User: The target is methionine aminopeptidase from the Parcubacteria group.

Target sequence: MIAKTKKEIDILREGGRRLATHLQELSKMVKPGVTAHELEEKARAMVERDGDTPAFLHYRDSRAGDPYPSALCVSINDVIVHSPASENGGVIAEGDVVSLDFGIKHKGFYTDHAVTLIAGKKRDPKDEQMVKATYEATEAGIAAARLGNTTGDIGEAVEKVAKKYGLGFPKNLSGHGVGKKVHEEPHVPNYRDPRFDEPLEEGLVIAIEPMFARGSGDLYVDDDGHSYRTKDGSRTAHVEHTIIVTKNGPEILTKV

Starting nanobody, numbered sequentially rather than by an antibody scheme: QVQLVESGGGLVQAGGSLRLSCAVSGRTSRMAIFGWFRQAPGKEREFVAGILVYIDLTYVADSAKGRFTISRDNAKNSVYLQMDSLKPEDTALYYCAADELGLGTDPDDEDTYDYWGQGTQVTVSS

Predicted starting complex, target first:
Amino acid sequence: MIAKTKKEIDILREGGRRLATHLQELSKMVKPGVTAHELEEKARAMVERDGDTPAFLHYRDSRAGDPYPSALCVSINDVIVHSPASENGGVIAEGDVVSLDFGIKHKGFYTDHAVTLIAGKKRDPKDEQMVKATYEATEAGIAAARLGNTTGDIGEAVEKVAKKYGLGFPKNLSGHGVGKKVHEEPHVPNYRDPRFDEPLEEGLVIAIEPMFARGSGDLYVDDDGHSYRTKDGSRTAHVEHTIIVTKNGPEILTKV
Amino acid sequence: QVQLVESGGGLVQAGGSLRLSCAVSGRTSRMAIFGWFRQAPGKEREFVAGILVYIDLTYVADSAKGRFTISRDNAKNSVYLQMDSLKPEDTALYYCAADELGLGTDPDDEDTYDYWGQGTQVTVSS
Repeated sequence: MIAKTKKEIDILREGGRRLATHLQELSKMVKPGVTAHELEEKARAMVERDGDTPAFLHYRDSRAGDPYPSALCVSINDVIVHSPASENGGVIAEGDVVSLDFGIKHKGFYTDHAVTLIAGKKRDPKDEQMVKATYEATEAGIAAARLGNTTGDIGEAVEKVAKKYGLGFPKNLSGHGVGKKVHEEPHVPNYRDPRFDEPLEEGLVIAIEPMFARGSGDLYVDDDGHSYRTKDGSRTAHVEHTIIVTKNGPEILTKV
Repeated sequence: QVQLVESGGGLVQAGGSLRLSCAVSGRTSRMAIFGWFRQAPGKEREFVAGILVYIDLTYVADSAKGRFTISRDNAKNSVYLQMDSLKPEDTALYYCAADELGLGTDPDDEDTYDYWGQGTQVTVSS
């Protein structure tokens, strides 16, 4: 959306703050032996407590598509995004790379946020480097989200971090506009893609979400019809912020 | 080379407050995690508080909950430990610790941290 009023912006800020608080609470639970289902139950409880609505639950991108069966995505290791926490029997193991992706609707407006952690004691420094690089790429993409730039400039900033660390990334997934719906125009690429080079306007609300793999980043959709998994079995990380473009640069909405 | 320098220690009466600082020098890249540890005379070093930088997630040991707060200042590349309602049993040498890659969920594990300061003394009189 393009947020035009102080009231709209204040609602987005509060929604983003609540969402970030929820992901901090969920992050504390990311330990060996915890199930994706336990994380789903906690996520639903926190949103209900606050009187908000889960953004992903029952979401459909078309009338023919199946509604998304969970409030929370818990994507582990070679699953990069969209694994429904209520439907997978995932148990977090020592050294798992765990991505949590969550969205809420607060007073009519949506925000979207994802974090990645490694469960238990660190076991592979290369996984930790990948996760750190994914956070750095998100920050670089956010820093590029200024007036006078385009969504292509965001994609270039993210791509440079991937190349610096020798990481793969999928070319068929992107960030997006957000606010009145969970997914809106524009597409926000994770690499310089001439097809998606939209000017950034004041008040534009977008999700910037780098997705990195230790391998090629080529994906397939799992048998559950939702989960994206690497073809080569390589481990992955996903980080996402919802931001607003202001006169003074980008503002992160999904922060505490 | 990363170097950590603690400051803000000293002598304080029970019930008082201190603010410890940890300055990071010799590197421009961000740390992923900071921790505060302490060692009292004749005791093993123990975890006090930690922060996962990228998500601002804080952890505080049970002995310090409600009294100590960890925070950071991105502009100054510094980490702080605000210590309120101090007790004689808080008397210890306080260490700052950090790591570039400590993205695990075990901030209380000393093996998470590659970089350590020399410590700052806190003495709480009764």

Reply: All structures and binding effects discussed here are computed predictions, not measurements.

User: The first candidate is L57I+Y59W+L103P+D111E. Binder L57 rests against target Q24 and K28, Y59 grazes K28, and D111 has no stable partner. In CDR3, L103 lies against target V131 and K132 and makes backbone hydrogen bonds to I118 and E128. How does it fare?

Reply: Predicted binding is much weaker. I57 keeps only Q24, W59 and binder T58 engage K28, and E111 stays free. P103 touches only E128. Proline cannot donate a backbone hydrogen bond and leaves V131 and K132, making it a plausible but unisolated cause.

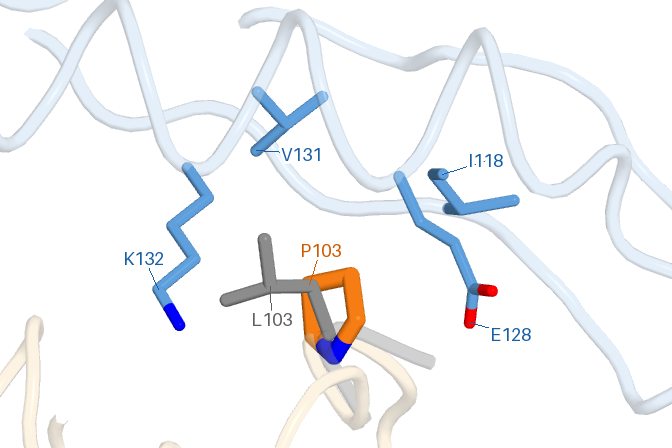
L103P near target I118, E128, V131 and K132, with the old side chain gray, the new one orange and target residues blue. In every panel, a dashed line is a polar contact in that particular model; some don't hold up in repeat predictions, and the text doesn't count them.

User: What about G102I+L103I+G104A+D106P? Besides L103, this changes G102, which brushes target E128, G104, which brushes I118 and E128, and D106, which brushes K121.

Reply: Predicted binding is essentially unchanged. I103 keeps target I118, V131 and K132, trading E128 for Y135. A104 meets R123, I102 skims R123 and E128, and P106 has no lasting contact. The loop seems tolerant while 103 stays hydrophobic and in place.

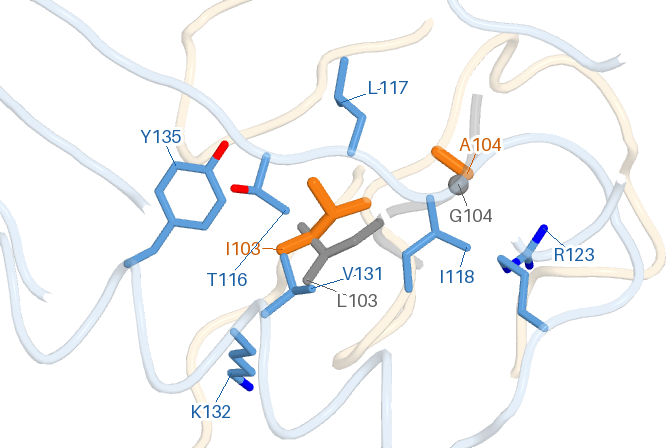
L103I+G104A with target I118, R123, V131, K132 and Y135.

User: And L103I+T112N? L103 has the contacts already described, while binder T112 has no regular partner.

Reply: It ranks about level with the parent. N112 hydrogen-bonds to target R123. I103 loses its backbone bonds but lies against V131, K132 and Y135, suggesting that side-chain fit here matters more than those bonds.

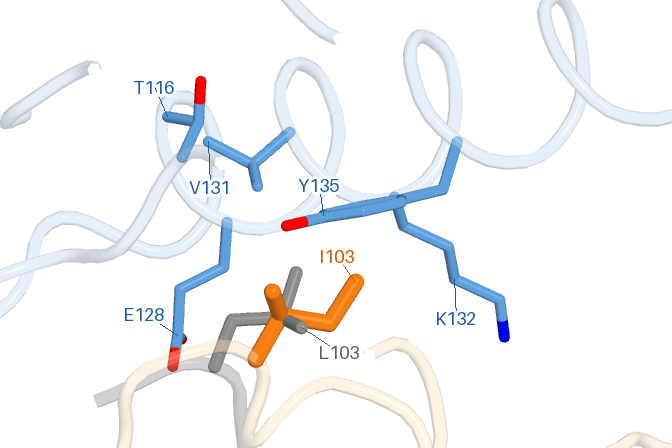
L103I beside target E128, V131, K132 and Y135.

User: What does T112L do alone at that unengaged position?

Reply: There is no clear predicted gain or loss. L112 only grazes target R123, and binder D109 exchanges its salt bridge with K121 for simple contact. That bridge appears dispensable.

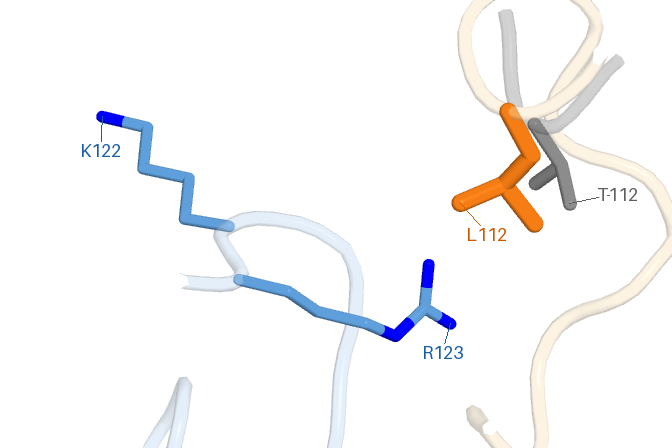
T112L near target K122 and R123.

User: Next is R30S+G104A. In CDR1, R30 has a backbone hydrogen bond to target K132 and a salt bridge with E139. G104 is only lightly engaged.

Reply: Predicted affinity stays about the same. S30 keeps the backbone bond without the salt bridge, and A104 brushes target I118 and G120. Arginine's charge pairing may contribute little, as is common for exposed salt bridges.

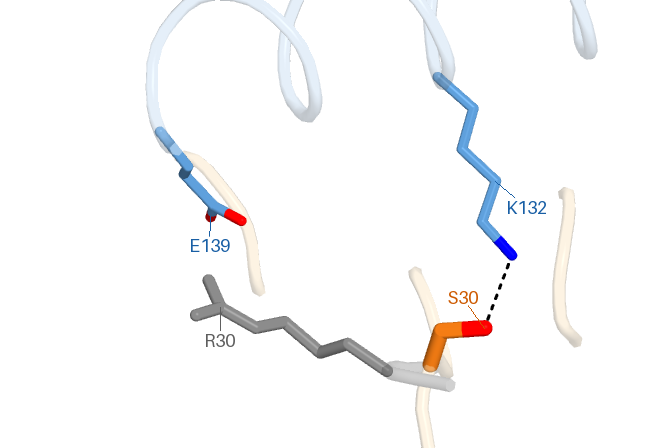
R30S with target K132 and E139.

User: How about D56E+L103Y? In CDR2, D56 has a backbone hydrogen bond to target Q24, and L103 sits against V131 and K132.

Reply: This candidate ranks lower. E56 keeps its bond, and Y103 holds target I118, V131 and K132, trading E128 for Y135. Binder D106 and D109 settle against K121, but R30 loses its bond to K132, and Y54 loses K132 and E139. Either larger side chain might be shifting the neighboring loops.

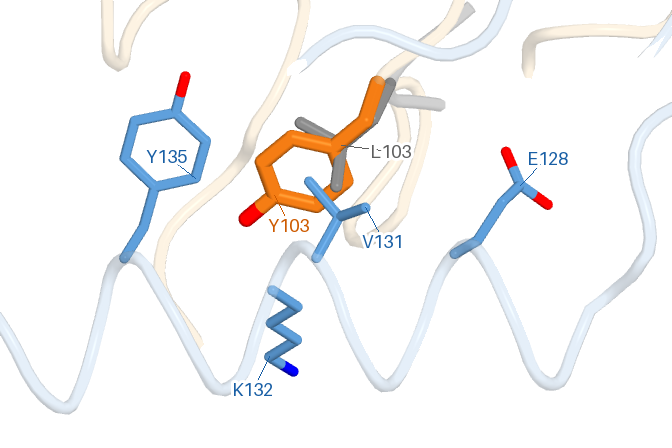
L103Y among target E128, V131, K132 and Y135.

User: Consider Y54W+E100L. Binder Y54 lies against target K132, Y135 and E139, and E100 has a backbone hydrogen bond to K132.

Reply: The predicted loss is large. No reliable binding arrangement emerges, so there are no new contacts to interpret. Tryptophan may be too bulky, or losing the acid near K132 may hurt.

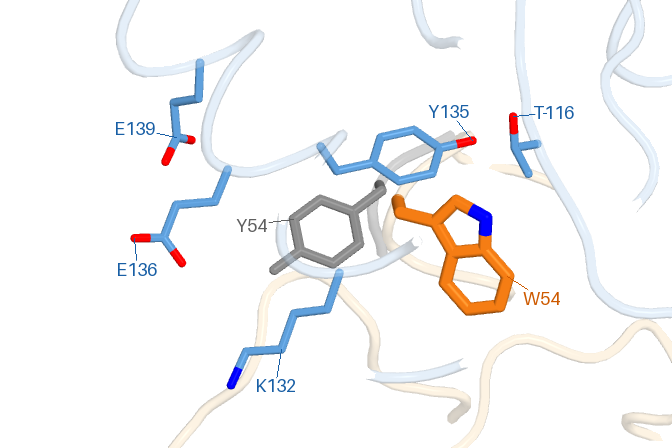
Y54W with target K132, Y135, E136 and E139.

User: What of E100R+D106S? E100 has that bond to target K132, and D106 just reaches K121.

Reply: Predicted binding is reduced. R100 keeps the backbone bond, S106 hydrogen-bonds to the backbone of target G120 and K121, and both S106 and binder D109 lean on K121. Contacts don't explain the drop, though removing acids and adding arginine may be unfavorable near target K121, R123 and K132.

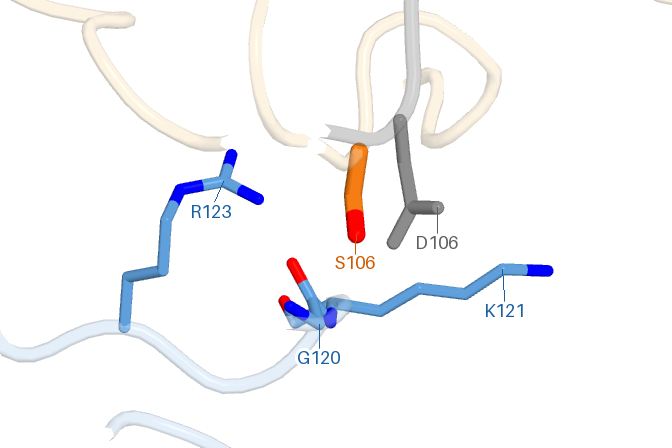
D106S beside target G120, K121 and R123.

User: Then G102F+T105E? G102 skims target E128, while T105 hydrogen-bonds to the V30 backbone and touches L117.

Reply: The ranking hardly moves. F102 lies against target R123, and E105 swaps threonine's interactions for contact with V30 and K31. Either both positions are permissive or the effects cancel.

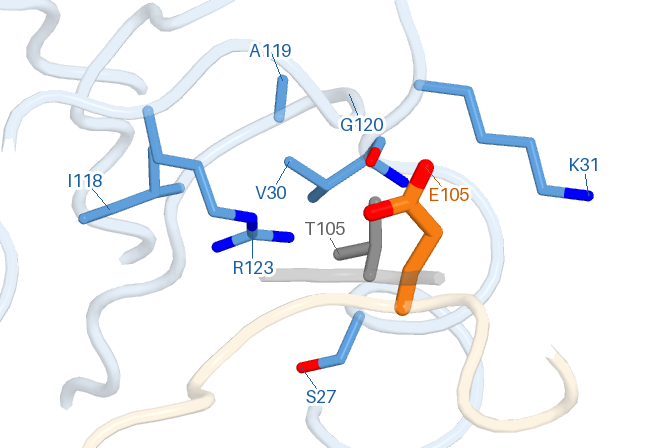
T105E near target S27, V30, K31 and I118.

User: What happens with R30K, at the residue bonded to target K132 and paired with E139?

Reply: Predicted affinity is higher, and this candidate becomes the parent. K30 makes the same backbone bond and salt bridge, so the contacts don't explain the gain. The slimmer lysine may simply fit beside E139 more easily.

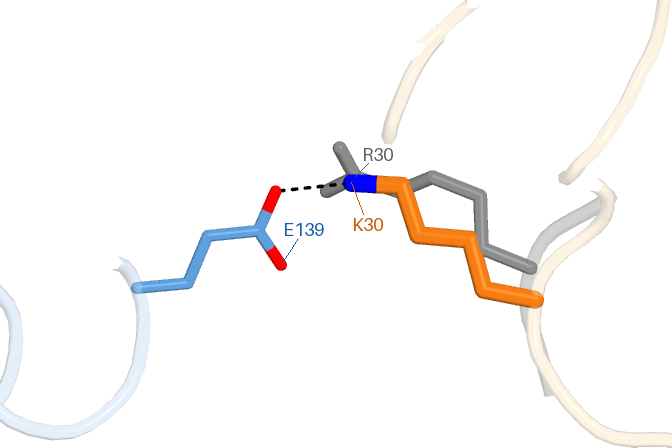
R30K with target E139.

User: Now S29R+G104E. In this parent, S29 hydrogen-bonds to target K132, and G104 lightly touches L117 and I118.

Reply: It ranks far lower. E104 forms a salt bridge with target R123, but R29 has no stable contact. Replacing a hydrogen-bond partner of K132 with a like charge could be costly, as could crowding at 104.

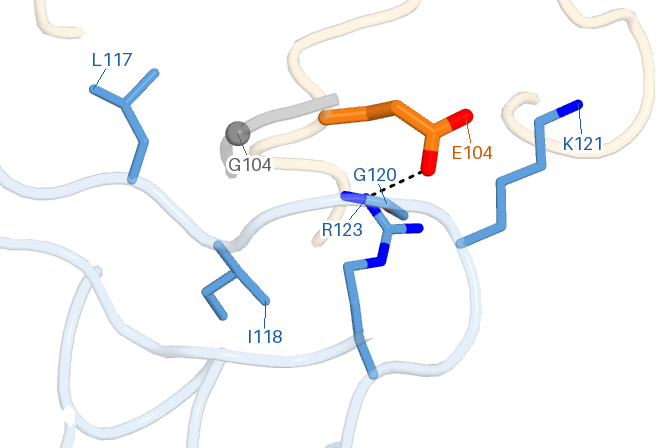
G104E near target L117, I118 and R123.

User: And Y54V+G102S? Y54 spans target K132, Y135 and E139, whereas G102 only brushes E128.

Reply: Predicted binding is greatly reduced. S102 hydrogen-bonds to target R123, but V54 reaches only Y135, and binder S29 loses its bond to K132. Since 102 has tolerated larger residues, the missing aromatic ring is the likelier cause.

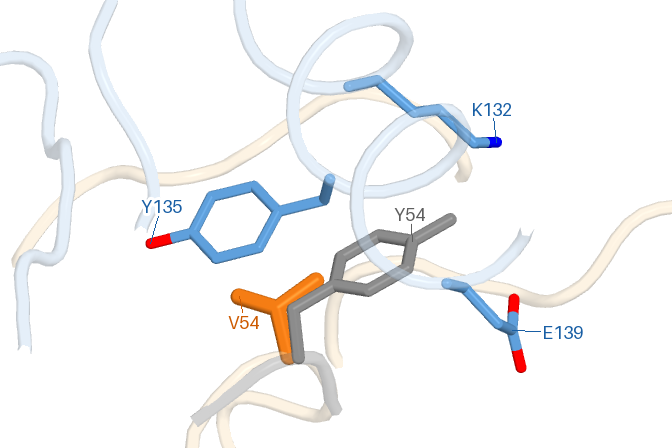
Y54V with target K132, Y135 and E139.

User: What about L103F+D109S? In the current parent, L103 bonds to the target I118 backbone and contacts V131, K132 and Y135. D109 rests against K121.

Reply: This brings a predicted gain, and both mutations carry forward. F103 keeps those contacts and adds target E128. S109 has no steady partner, while binder D106 gains a salt bridge with R123. Phenylalanine may fill the site better than leucine, without tyrosine's polar hydroxyl, but its effect isn't separated from D109S.

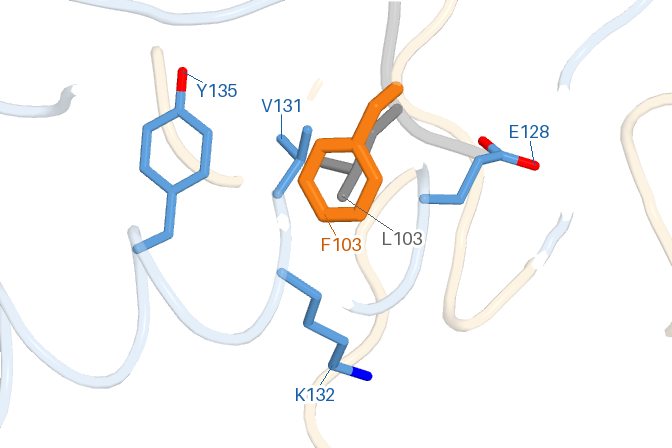
L103F among target E128, V131, K132 and Y135.

User: Next comes I55L+G104S+P107V+T112L. I55 has a backbone bond to target Q24 and touches V115 and Y135. G104 grazes I118 and R123, T112 grazes R123, and P107 has no stable partner.

Reply: Predicted binding is stronger, making this the new parent. L55 adds target L117, S104 hydrogen-bonds to the G120 backbone, L112 lies against R123, and V107 stays free. Binder D99 replaces D106 as the salt-bridge partner of R123, D106 meets G120, and F103 trades E128 for closer contact with I118. A snugger fit along target L117 to R123 may explain the gain, though no single mutation can be credited.

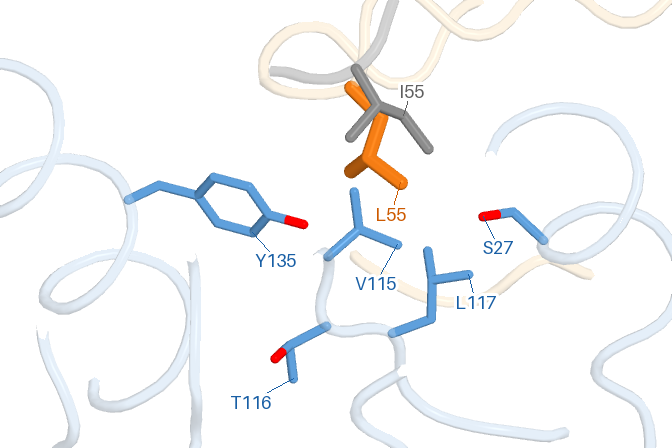
I55L with target V115, L117 and Y135.

User: How does Y54N fare? Y54 now contacts target K132, Y135, E136 and E139.

Reply: Predicted affinity is far lower. N54 only skims target Y135. Binder K30 loses K132 and E139, and L55 loses its bond to Q24. New contacts from F103 to E128 and T105 to G120 don't compensate. This lone mutation suggests that the tyrosine both covers the target helix and steadies its neighbors.

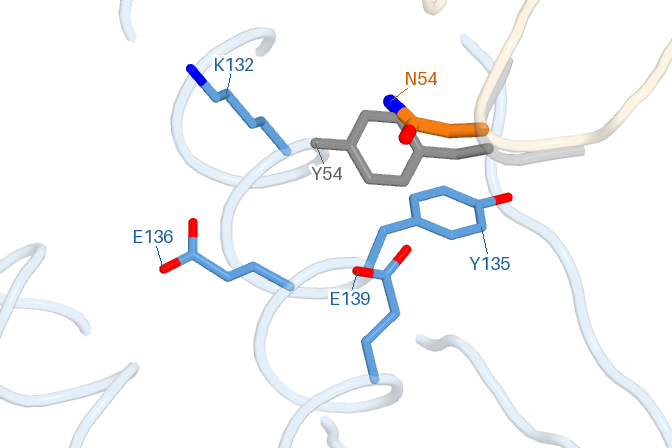
Y54N with target K132, Y135, E136 and E139.

User: And L55I+D108E? L55 bonds to target Q24 and touches V115, L117 and Y135, while D108 has no lasting contact.

Reply: Predicted binding is about the same, so the parent stays. I55 gives up target L117, and E108 remains free. Binder Y54 loses K132 and D106 loses G120. Either hydrophobic residue seems to suit 55, so I55L probably doesn't account for the earlier gain by itself.

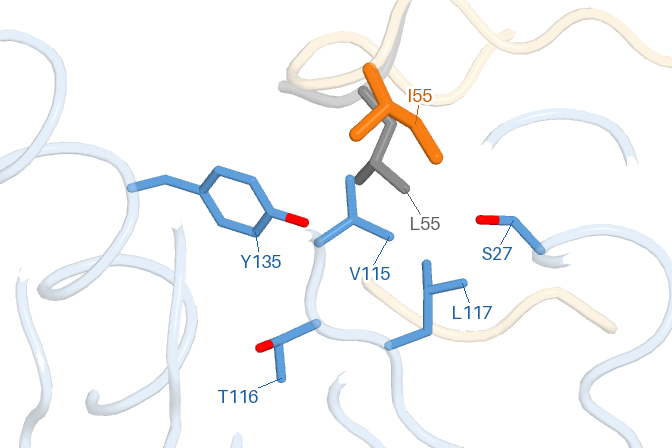
L55I with target V115, L117 and Y135.

User: Which design is best overall?

Reply: The one carrying R30K+I55L+L103F+G104S+P107V+D109S+T112L ranks far higher than the start and has a confidently predicted interface.

Its sequence is: QVQLVESGGGLVQAGGSLRLSCAVSGRTSKMAIFGWFRQAPGKEREFVAGILVYLDLTYVADSAKGRFTISRDNAKNSVYLQMDSLKPEDTALYYCAADELGFSTDVDSEDLYDYWGQGTQVTVSS

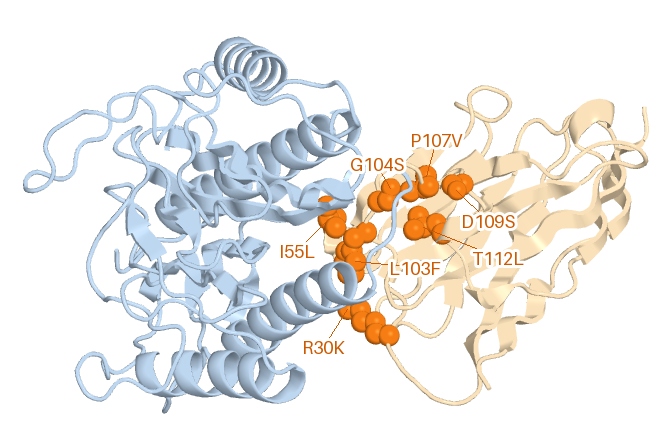
The final complex, with the target pale blue, the binder pale orange and side chains that differ from the start as orange spheres.

User: What does this target want from a binder?

Reply: The predictions favor covering the target helix around V131, K132, Y135 and E139, along with the strand from V115 to I118. On the binder, that means tyrosine at 54, leucine or isoleucine at 55, and a hydrophobic residue at 103, with phenylalanine in the best design. They favor lysine at 30 to pair with target E139 and, less certainly, keeping binder S29 and E100 bonded to K132. A small residue suits 104, while 102 and 112 appear permissive.

They argue most clearly against replacing binder Y54. Proline or tyrosine at 103, arginine at 29 or 100 and glutamate at 104 are also suspect, though each appears only alongside other mutations. Extra contacts with target K121 or R123 do not reliably improve predicted binding, and they don't make up for losses around K132.